# Refining a Three-Helix Minibinder Against a LuxR-Type Regulator

The target is a LuxR C-terminal-related transcriptional regulator from *Sphingomonas aurantiaca*.

Target sequence: MRCVRAALIGRDVVTASASRLSPRHRECLRLAYQRRTTKEIARELGIAPGTVATYCSEAVAILNADDRRHAAELFHHWEKPPQKWGALCRGRGRS

Starting binder, the first parent sequence: SRIANRIISLTYRFSDKVNEIMEKFNAAKSKKEKEKYLKKLIKAIDRFFKKAEKLGKKLPEEYMDMYERNKKELRKEAAELLEYLRKIINQ

The predicted pose of the binder on its target:
Amino acid sequence: MRCVRAALIGRDVVTASASRLSPRHRECLRLAYQRRTTKEIARELGIAPGTVATYCSEAVAILNADDRRHAAELFHHWEKPPQKWGALCRGRGRS
Amino acid sequence: SRIANRIISLTYRFSDKVNEIMEKFNAAKSKKEKEKYLKKLIKAIDRFFKKAEKLGKKLPEEYMDMYERNKKELRKEAAELLEYLRKIINQ
């Protein structure tokens, strides 16, 4: 069976907006992808929870996403392209 | 485009779901358990394409050729995966 990356729309659609994310936006989205709450992210990064909420809101707007979870998903998979699907694929590591 | 981004994330969630089901299918030791996970996979594929079709109706024209081509390819690949798994079960 072939190793397949399921894609209906190419990841380049996200590249322009993802390029505009600041390092702080990226840090917040990485932790949000791990299901951390605003307060947990704030504690991890050593900044105020209100500041985290602002960074996440800005990132959502920059990525033209529906919400924080959607923004986190878009950024994560743009940064680390999708894993192959199908357990029978061989020879591909994570990207 | 917000719609394109929704389709992108929908597809990532689908990939994760397929991998989760396949992991359980491969770990299953009985034919009956493998059949259970094959049925779950079929439902996941059906649900995914239904959601993709709904979003696709709103997709800006500039993405439509790529979307339709990739959707056709993914349907074919999904069908091939299902056929392969049926053969494993019915050996």
């Amino acid at each position: 069976m072939r190793c397949v990356r399921a894609a209906l729309i190419g990841r380049d659609v996200v590249t322009a907006s993802a390029s505009r994310l600041s390092p702080r936006h990226r840090e917040c989205l990485r932790l949000a992808y791990q299901r951390r709450t605003t307060k947990e992210i704030a504690r991890e990064l050593g900044i105020a929870p209100g500041t985290v909420a602002t960074y996440c809101s800005e990132a959502v707007a920059i990525l033209n996403a529906d919400d924080r979870r959607h923004a986190a998903e878009l950024f994560h998979h743009w940064e680390k392209p999708p894993q192959k699907w199908g357990a029978l694929c061989r020879g591909r590591g994570r990207s | 485009s917000r719609i394109a981004n929704r389709i992108i994330s929908l597809t990532y969630r689908f990939s994760d779901k397929v991998n989760e089901i396949m992991e359980k299918f491969n770990a299953a030791k009985s034919k009956k358990e493998k059949e259970k996970y094959l049925k779950k996979l079929i439902k996941a594929i059906d649900r995914f394409f239904k959601k993709a079709e709904k979003l696709g109706k709103k997709l800006p024209e500039e993405y439509m050729d790529m979307y339709e081509r990739n959707k056709k390819e993914l349907r074919k690949e999904a069908a091939e995966l299902l056929e392969y798994l049926r053969k494993i079960i019915n050996q």

The structures here are models, and every verdict on a mutation comes from computed interface scores, not from affinities measured in a laboratory.

## Helices 1 and 3 near the target's Trp85

The first step combined tyrosine 12 to alanine, on helix 1, with leucine 81 to tryptophan, on helix 3. In the parent sequence, Tyr12 packed on the target's His77 and Pro82, while Leu81 packed on its Trp85. Together, the mutations seem to hurt binding, by prediction, and the parent was kept. The model could not place the new complex confidently, so its contacts cannot explain the decline.

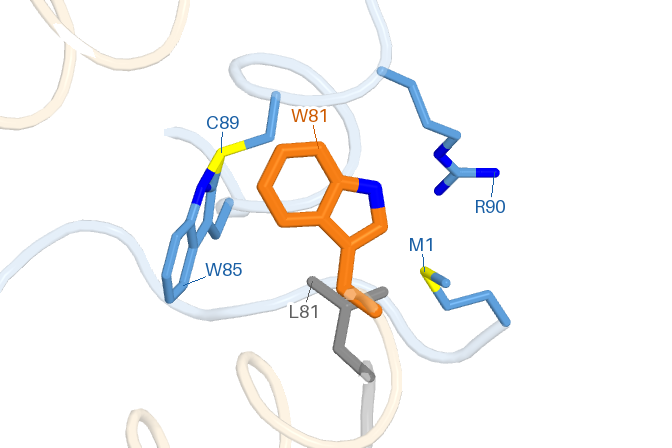
Leucine 81 to tryptophan, with the old side chain in gray, the new one in orange and the target's Met1, Trp85, Cys89 and Arg90 in blue. Here and below, any dashes link polar atoms that lie close in one sampled model; the description keeps to bonds found in a majority of the models.

Next came valine 18 to alanine on helix 1 and alanine 78 to isoleucine on helix 3. Val18 packed on the target's Trp85, which Ala78 only grazed. According to the structural model, the pair greatly increases binding to the target, and both mutations were carried forward. Ala18 stayed against Trp85, Ile78 reached the target's Val4, and the binder's Met22 and Leu41 now packed on Trp85 too. Perhaps a smaller residue at 18 leaves room around the bulky tryptophan while a larger one at 78 adds greasy contact, but the two effects were not separated.

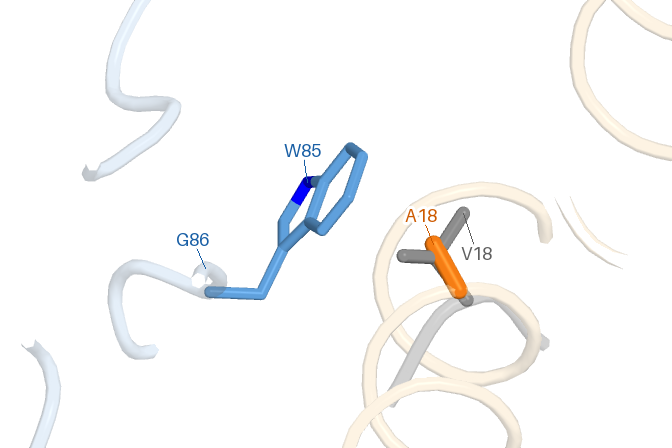
Valine 18 to alanine, beside the target's Trp85 and Gly86.

The third step made four mutations: alanine 18 to isoleucine, asparagine 19 to lysine, glutamate 23 to lysine and tyrosine 84 to asparagine. Ala18 and Asn19 both packed on the target's Trp85, Glu23 touched nothing steadily, and Tyr84, on helix 3, packed on the target's Arg2 and Ala87. The prediction was a large decline from the parent sequence, which stayed in place. Ile18 and Asn84 had no steady contact, Lys19 only skimmed Pro82, and Met22 and Leu41 let go of Trp85. Asparagine is smaller than tyrosine and has no aromatic ring, which may be part of the loss.

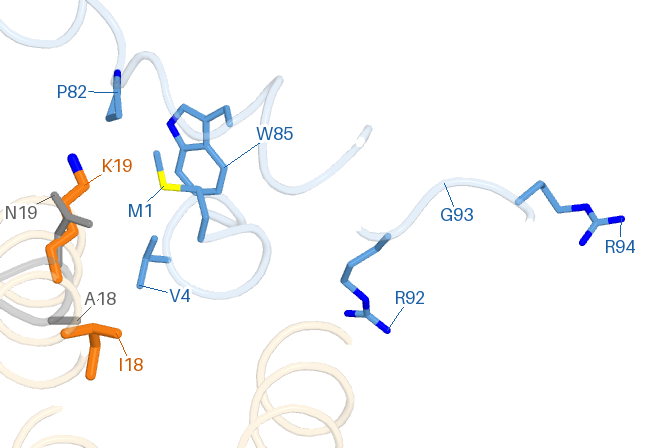
Asparagine 19 to lysine and alanine 18 to isoleucine, with the target's Met1, Val4, Pro82, Trp85, Arg92, Gly93 and Arg94.

## Mid-helix 1 and position 81

Threonine 11 to glutamine and aspartate 16 to glutamate followed, both on helix 1. Thr11 packed on the target's Ala7, and Asp16 had no steady contact. This pair seems to help binding, the scores predicted, and it joined the parent sequence. The Gln11 side chain hydrogen-bonded to the target's backbone at Ala6 and Leu8 while still packing on Ala7, and Glu16 came near Tyr33 and His77. Glutamine's longer, polar side chain probably makes that backbone contact possible.

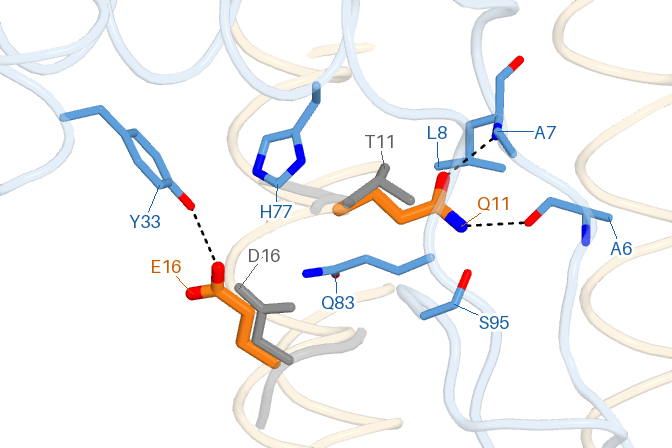
Threonine 11 to glutamine and aspartate 16 to glutamate, with the target's Ala6, Ala7, Leu8, Tyr33, His77, Gln83 and Ser95.

Lysine 39 to arginine, on helix 2, was then paired with leucine 81 to histidine. Lys39 touched nothing steadily; Leu81 packed on the target's Arg2, Trp85 and Gly86. According to the structural model, these changes decrease binding to the target, so neither was kept. His81 held Trp85 and Gly86 but exchanged Arg2 for Val4, and Met22 shifted from Trp85 to Ala87. Histidine is more polar than leucine, which may suit this greasy contact less well.

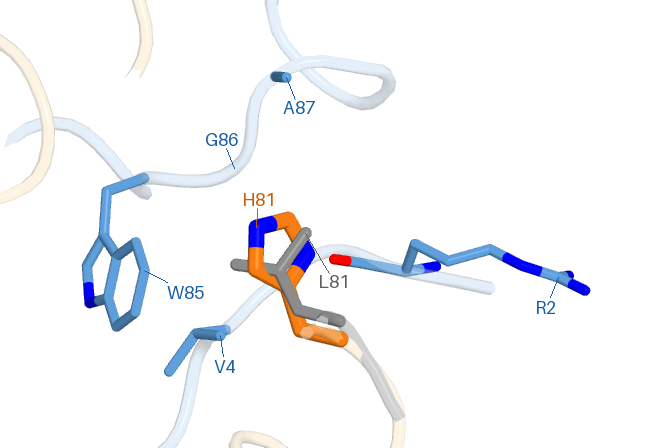
Leucine 81 to histidine, with the target's Arg2, Val4, Trp85, Gly86 and Ala87.

Position 81 changed again, this time leucine to proline, alongside glutamate 23 to aspartate. Leu81 had the same three partners as before, and Glu23 again had none. The computed result was a large decline from the running best, and the parent sequence stood. Pro81 packed only on the target's Leu88, and Met22 lost Trp85. Proline fits poorly inside a helix, so it may have disturbed more than its own contacts.

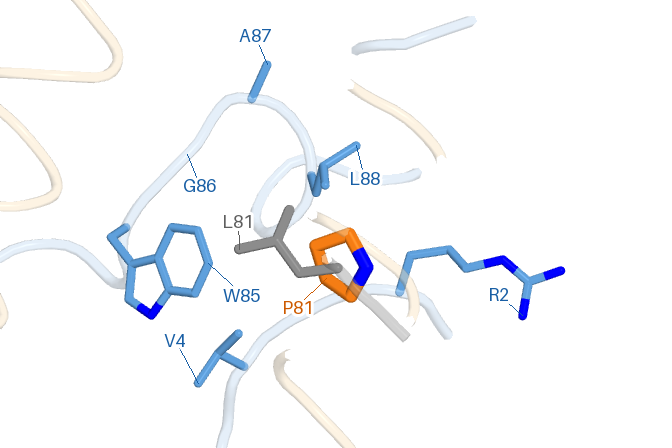
Leucine 81 to proline, with the target's Arg2, Val4, Trp85, Gly86, Ala87 and Leu88.

## From Ser9 to the far end of helix 3

On helix 1, serine 9 to alanine was tried with glutamate 16 to aspartate. The Ser9 side chain hydrogen-bonded to the target's His70, and Glu16 sat close to Tyr33 and His77. The two mutations seem to hurt binding in the predictions, and were dropped. Ala9 merely brushed His70 and Glu73, and Asp16 had no steady contact. Alanine's side chain cannot form a hydrogen bond, a likely contributor.

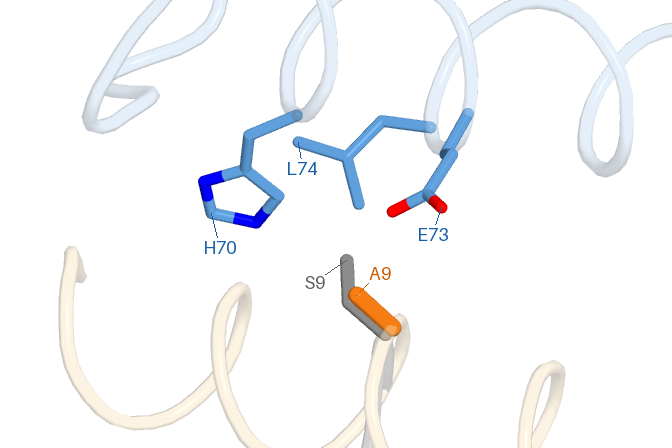
Serine 9 to alanine, with the target's His70, Glu73 and Leu74.

Helix 3 then took isoleucine 78 to threonine and tyrosine 84 to leucine. Ile78 packed on the target's Val4, and Tyr84 on its Arg2 and Ala87. According to the structural model, the pair decreases binding to the target; the parent sequence remained. Thr78 touched Val4 and Trp85, whereas Leu84 left its old partners for Leu88. Met22 also lost Trp85. The missing aromatic ring at 84 may matter, though threonine's added polarity could contribute as well.

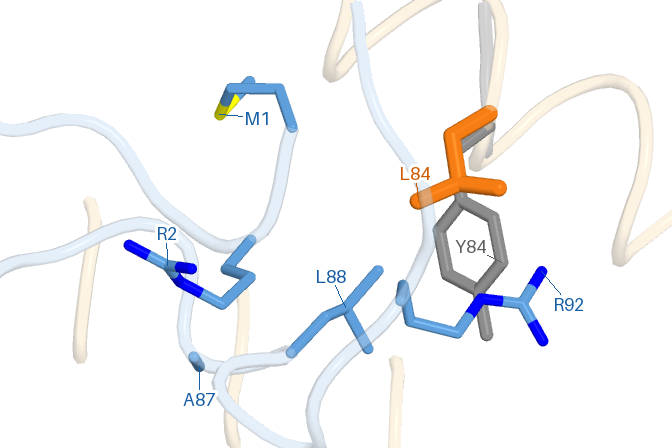
Tyrosine 84 to leucine, with the target's Met1, Arg2, Ala87, Leu88 and Arg92.

Alanine 52 to glycine, on helix 2, came with leucine 81 to lysine. Ala52 only grazed the target's Leu8, while Leu81 still packed on Arg2, Trp85 and Gly86. Predicted binding fell far below the running best, and neither mutation was kept. Lys81 packed on Val4 and Trp85 but no longer on Arg2, and Met22 lost both Trp85 and Gly86. A positive charge near the target's Arg2 is a plausible source of trouble.

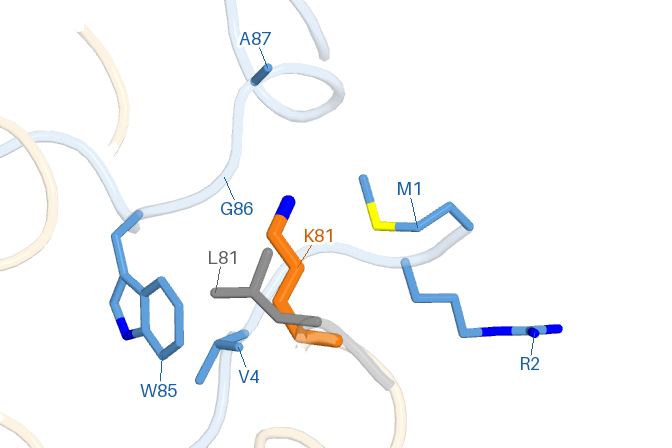
Leucine 81 to lysine, with the target's Met1, Arg2, Val4, Trp85, Gly86 and Ala87.

Isoleucine 7 to phenylalanine, on helix 1, was joined by glutamate 80 to methionine, on helix 3. Ile7 packed on the target's Leu8 and Ile9; Glu80 had no steady contact. Together they seem to hurt binding badly, by prediction, and the parent sequence was retained. Yet Phe7 kept both partners and Met80 gained Arg2. Met22 did lose Trp85, but the contacts do not clearly explain so large a drop.

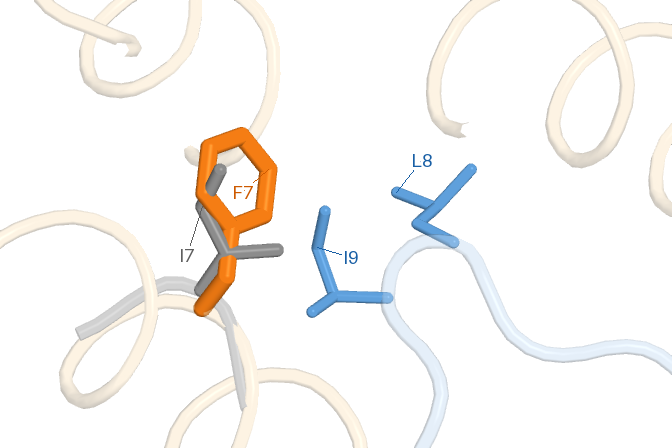
Isoleucine 7 to phenylalanine, with the target's Leu8 and Ile9.

## The helix 1 face and its charged neighbors

Four helix 1 mutations came next: tyrosine 12 to alanine, phenylalanine 14 to leucine, serine 15 to aspartate and asparagine 26 to aspartate. Tyr12 packed on the target's His77 and Phe14 on its Trp85; Ser15 barely met Gln83 and Trp85, and Asn26 met nothing steadily. According to the structural model, the set increases binding to the target, and all four were carried forward. Ala12 and Leu14 kept their partners, while Asp15 packed on Pro82 and Trp85 and hydrogen-bonded to Trp85. That new polar contact may help, but the set was never split.

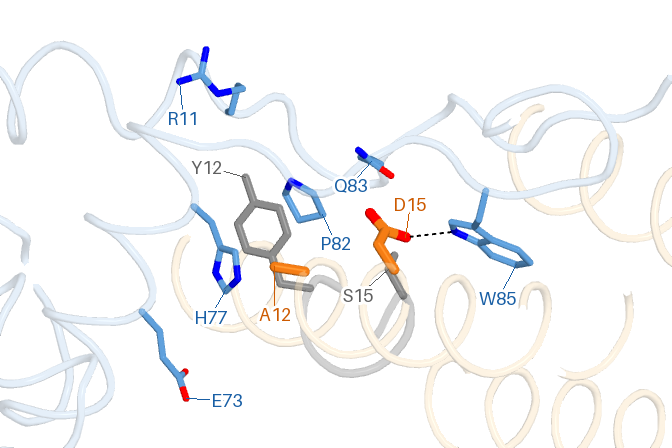
Tyrosine 12 to alanine and serine 15 to aspartate, with the target's Arg11, Glu73, His77, Pro82, Gln83 and Trp85.

Arginine 2 to lysine, near the start of helix 1, was tested with glutamate 73 to lysine, on helix 3. The binder's Arg2 packed on the target's Asp66 and formed a salt bridge with it; the binder's Glu73 packed on Ala6. The prediction showed no real departure from the running best, so the parent sequence stayed. Lys2 packed on Asn64 without the salt bridge, and Lys73 still packed on Ala6. Lysine keeps the positive charge at position 2, which may soften the change.

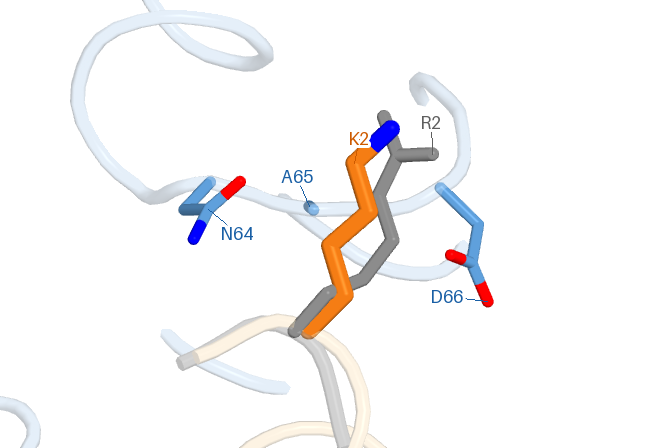
Arginine 2 to lysine, with the target's Asn64, Ala65 and Asp66.

Asparagine 19 to alanine was combined with isoleucine 45 to tyrosine, on helix 2. The Asn19 side chain hydrogen-bonded to the target's backbone at Gln83 and packed on Gln83 and Trp85; Ile45 packed on Trp85. The pair seems to hurt binding severely, according to the scores, and was not kept. Ala19 touched only Trp85, Tyr45 hardly reached Val4, and Leu14 and Asp15 both lost Trp85. Alanine cannot replace asparagine's side-chain hydrogen bond, which probably accounts for some of the decline.

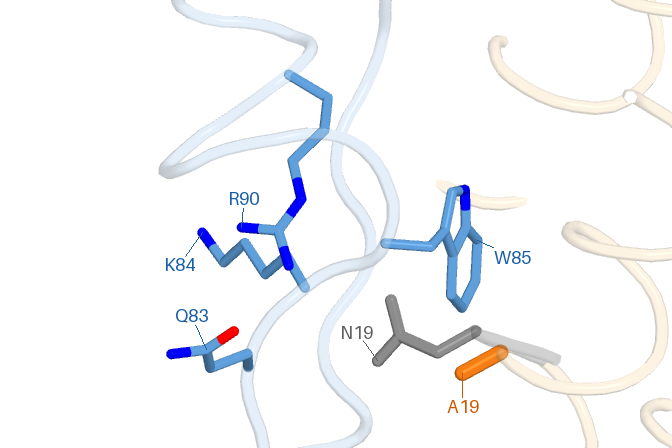
Asparagine 19 to alanine, with the target's Gln83, Lys84, Trp85 and Arg90.

Another step brought in four aromatics: arginine 6 to tyrosine, isoleucine 7 to tryptophan, alanine 18 to phenylalanine and glutamate 77 to tryptophan. Arg6 had a salt bridge with the target's Asp66, Ile7 packed on Leu8 and Ile9, and Ala18 packed on Trp85. Glu77, on helix 3, packed on Val4 and Ala6, and its side chain hydrogen-bonded to the backbone of Arg5 and Ala6. According to the structural model, this set strongly decreases binding to the target, and the parent sequence held. No new contacts could be assigned with confidence. Losing two charged side chains while adding so much bulk is a plausible cause.

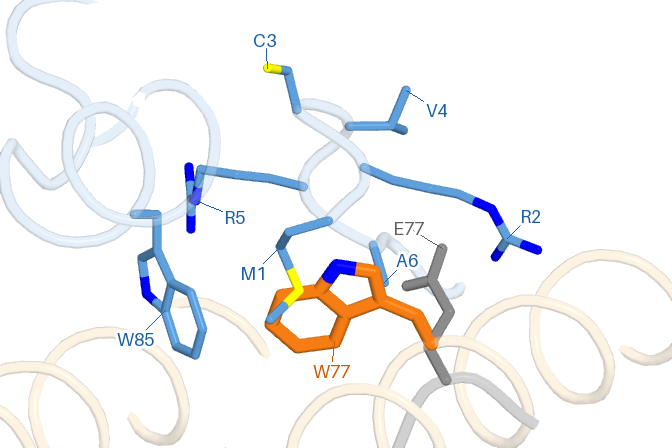
Glutamate 77 to tryptophan, with the target's Met1, Arg2, Cys3, Val4, Arg5, Ala6 and Trp85.

Asparagine 19 to tryptophan was then paired with methionine 22 to glutamate. Asn19 had its Gln83 and Trp85 contacts, and Met22 packed on the target's Gly86. Predicted binding was about level with the running best, and neither mutation was adopted. Trp19 packed on Gln83, Trp85 and Arg90, with hydrogen bonds to Gln83 and Arg90, while the Glu22 side chain hydrogen-bonded to the backbone of Gly86 and Ala87. These new contacts may simply offset the old ones.

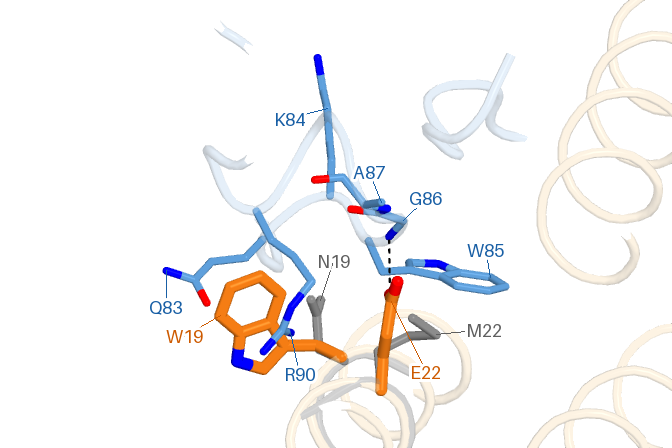
Asparagine 19 to tryptophan and methionine 22 to glutamate, with the target's Gln83, Lys84, Trp85, Gly86, Ala87 and Arg90.

Arginine 2 to lysine returned, now with alanine 18 to valine. The binder's Arg2 still paired with the target's Asp66, and Ala18 still packed on Trp85. The two together seem to hurt binding greatly, in the model's estimate, and the parent sequence was unchanged. Lys2 kept the salt bridge and Val18 kept Trp85, but Ser9 swapped its hydrogen bond from His70 to Glu73, and Ala12 lost His77. Valine's extra bulk may have shifted the helix's neighbors.

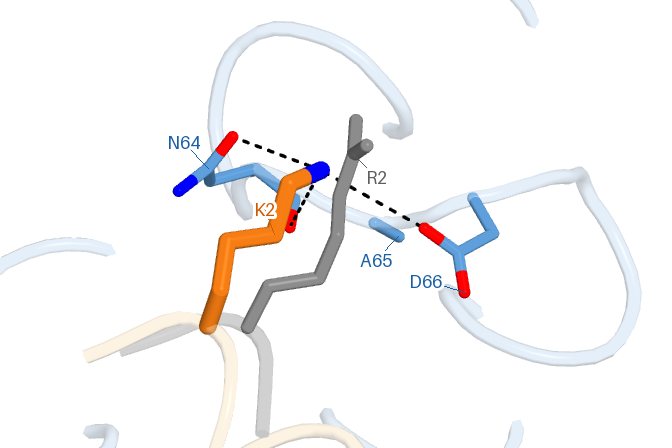
Arginine 2 to lysine, with the target's Asn64, Ala65 and Asp66.

## The best design and what this target wants

The overall best is the parent sequence that emerged when Ala12, Leu14, Asp15 and Asp26 were added to Ala18, Ile78, Gln11 and Glu16. It is predicted to bind far better than the start.

Final binder: SRIANRIISLQARLDEKANEIMEKFDAAKSKKEKEKYLKKLIKAIDRFFKKAEKLGKKLPEEYMDMYERNKKELRKEIAELLEYLRKIINQ

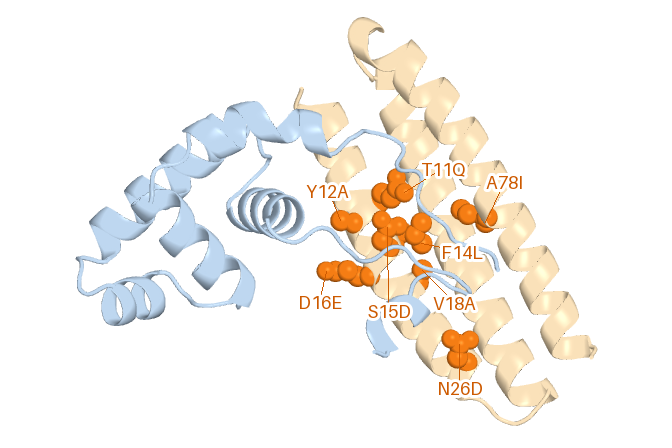
The whole final complex, with the target in pale blue, the binder in pale orange and the side chains that differ from the start as orange spheres.

The predictions favor a greasy, closely fitted surface around the target's Trp85. Position 18 wants to be small: alanine arrived with a large gain, and isoleucine, phenylalanine and valine all came with large losses. Position 81 favors leucine, since tryptophan, histidine, proline and lysine each accompanied a decline. Tyrosine suits position 84 better than asparagine or leucine did, and isoleucine looks preferable at 7 and 78. Every one of these trials included other mutations, so the lessons are strong hints, not proof.

Polar side chains earn their place where they meet the target's backbone or a matching partner. Gln11, Asn19 and Glu77 reach the backbone, Ser9 meets His70, Asp15 meets Trp85, and Arg2 and Arg6 pair with Asp66. Position 19 is not strictly asparagine, as tryptophan held level alongside Glu22, and lysine at 2 was tolerated once. Alanine at 12 depended on its company, appearing in both a decline and a gain.

What to avoid, on these predictions, is bulk at 18, proline or charge at 81, and swapping several contact residues for large aromatics at once.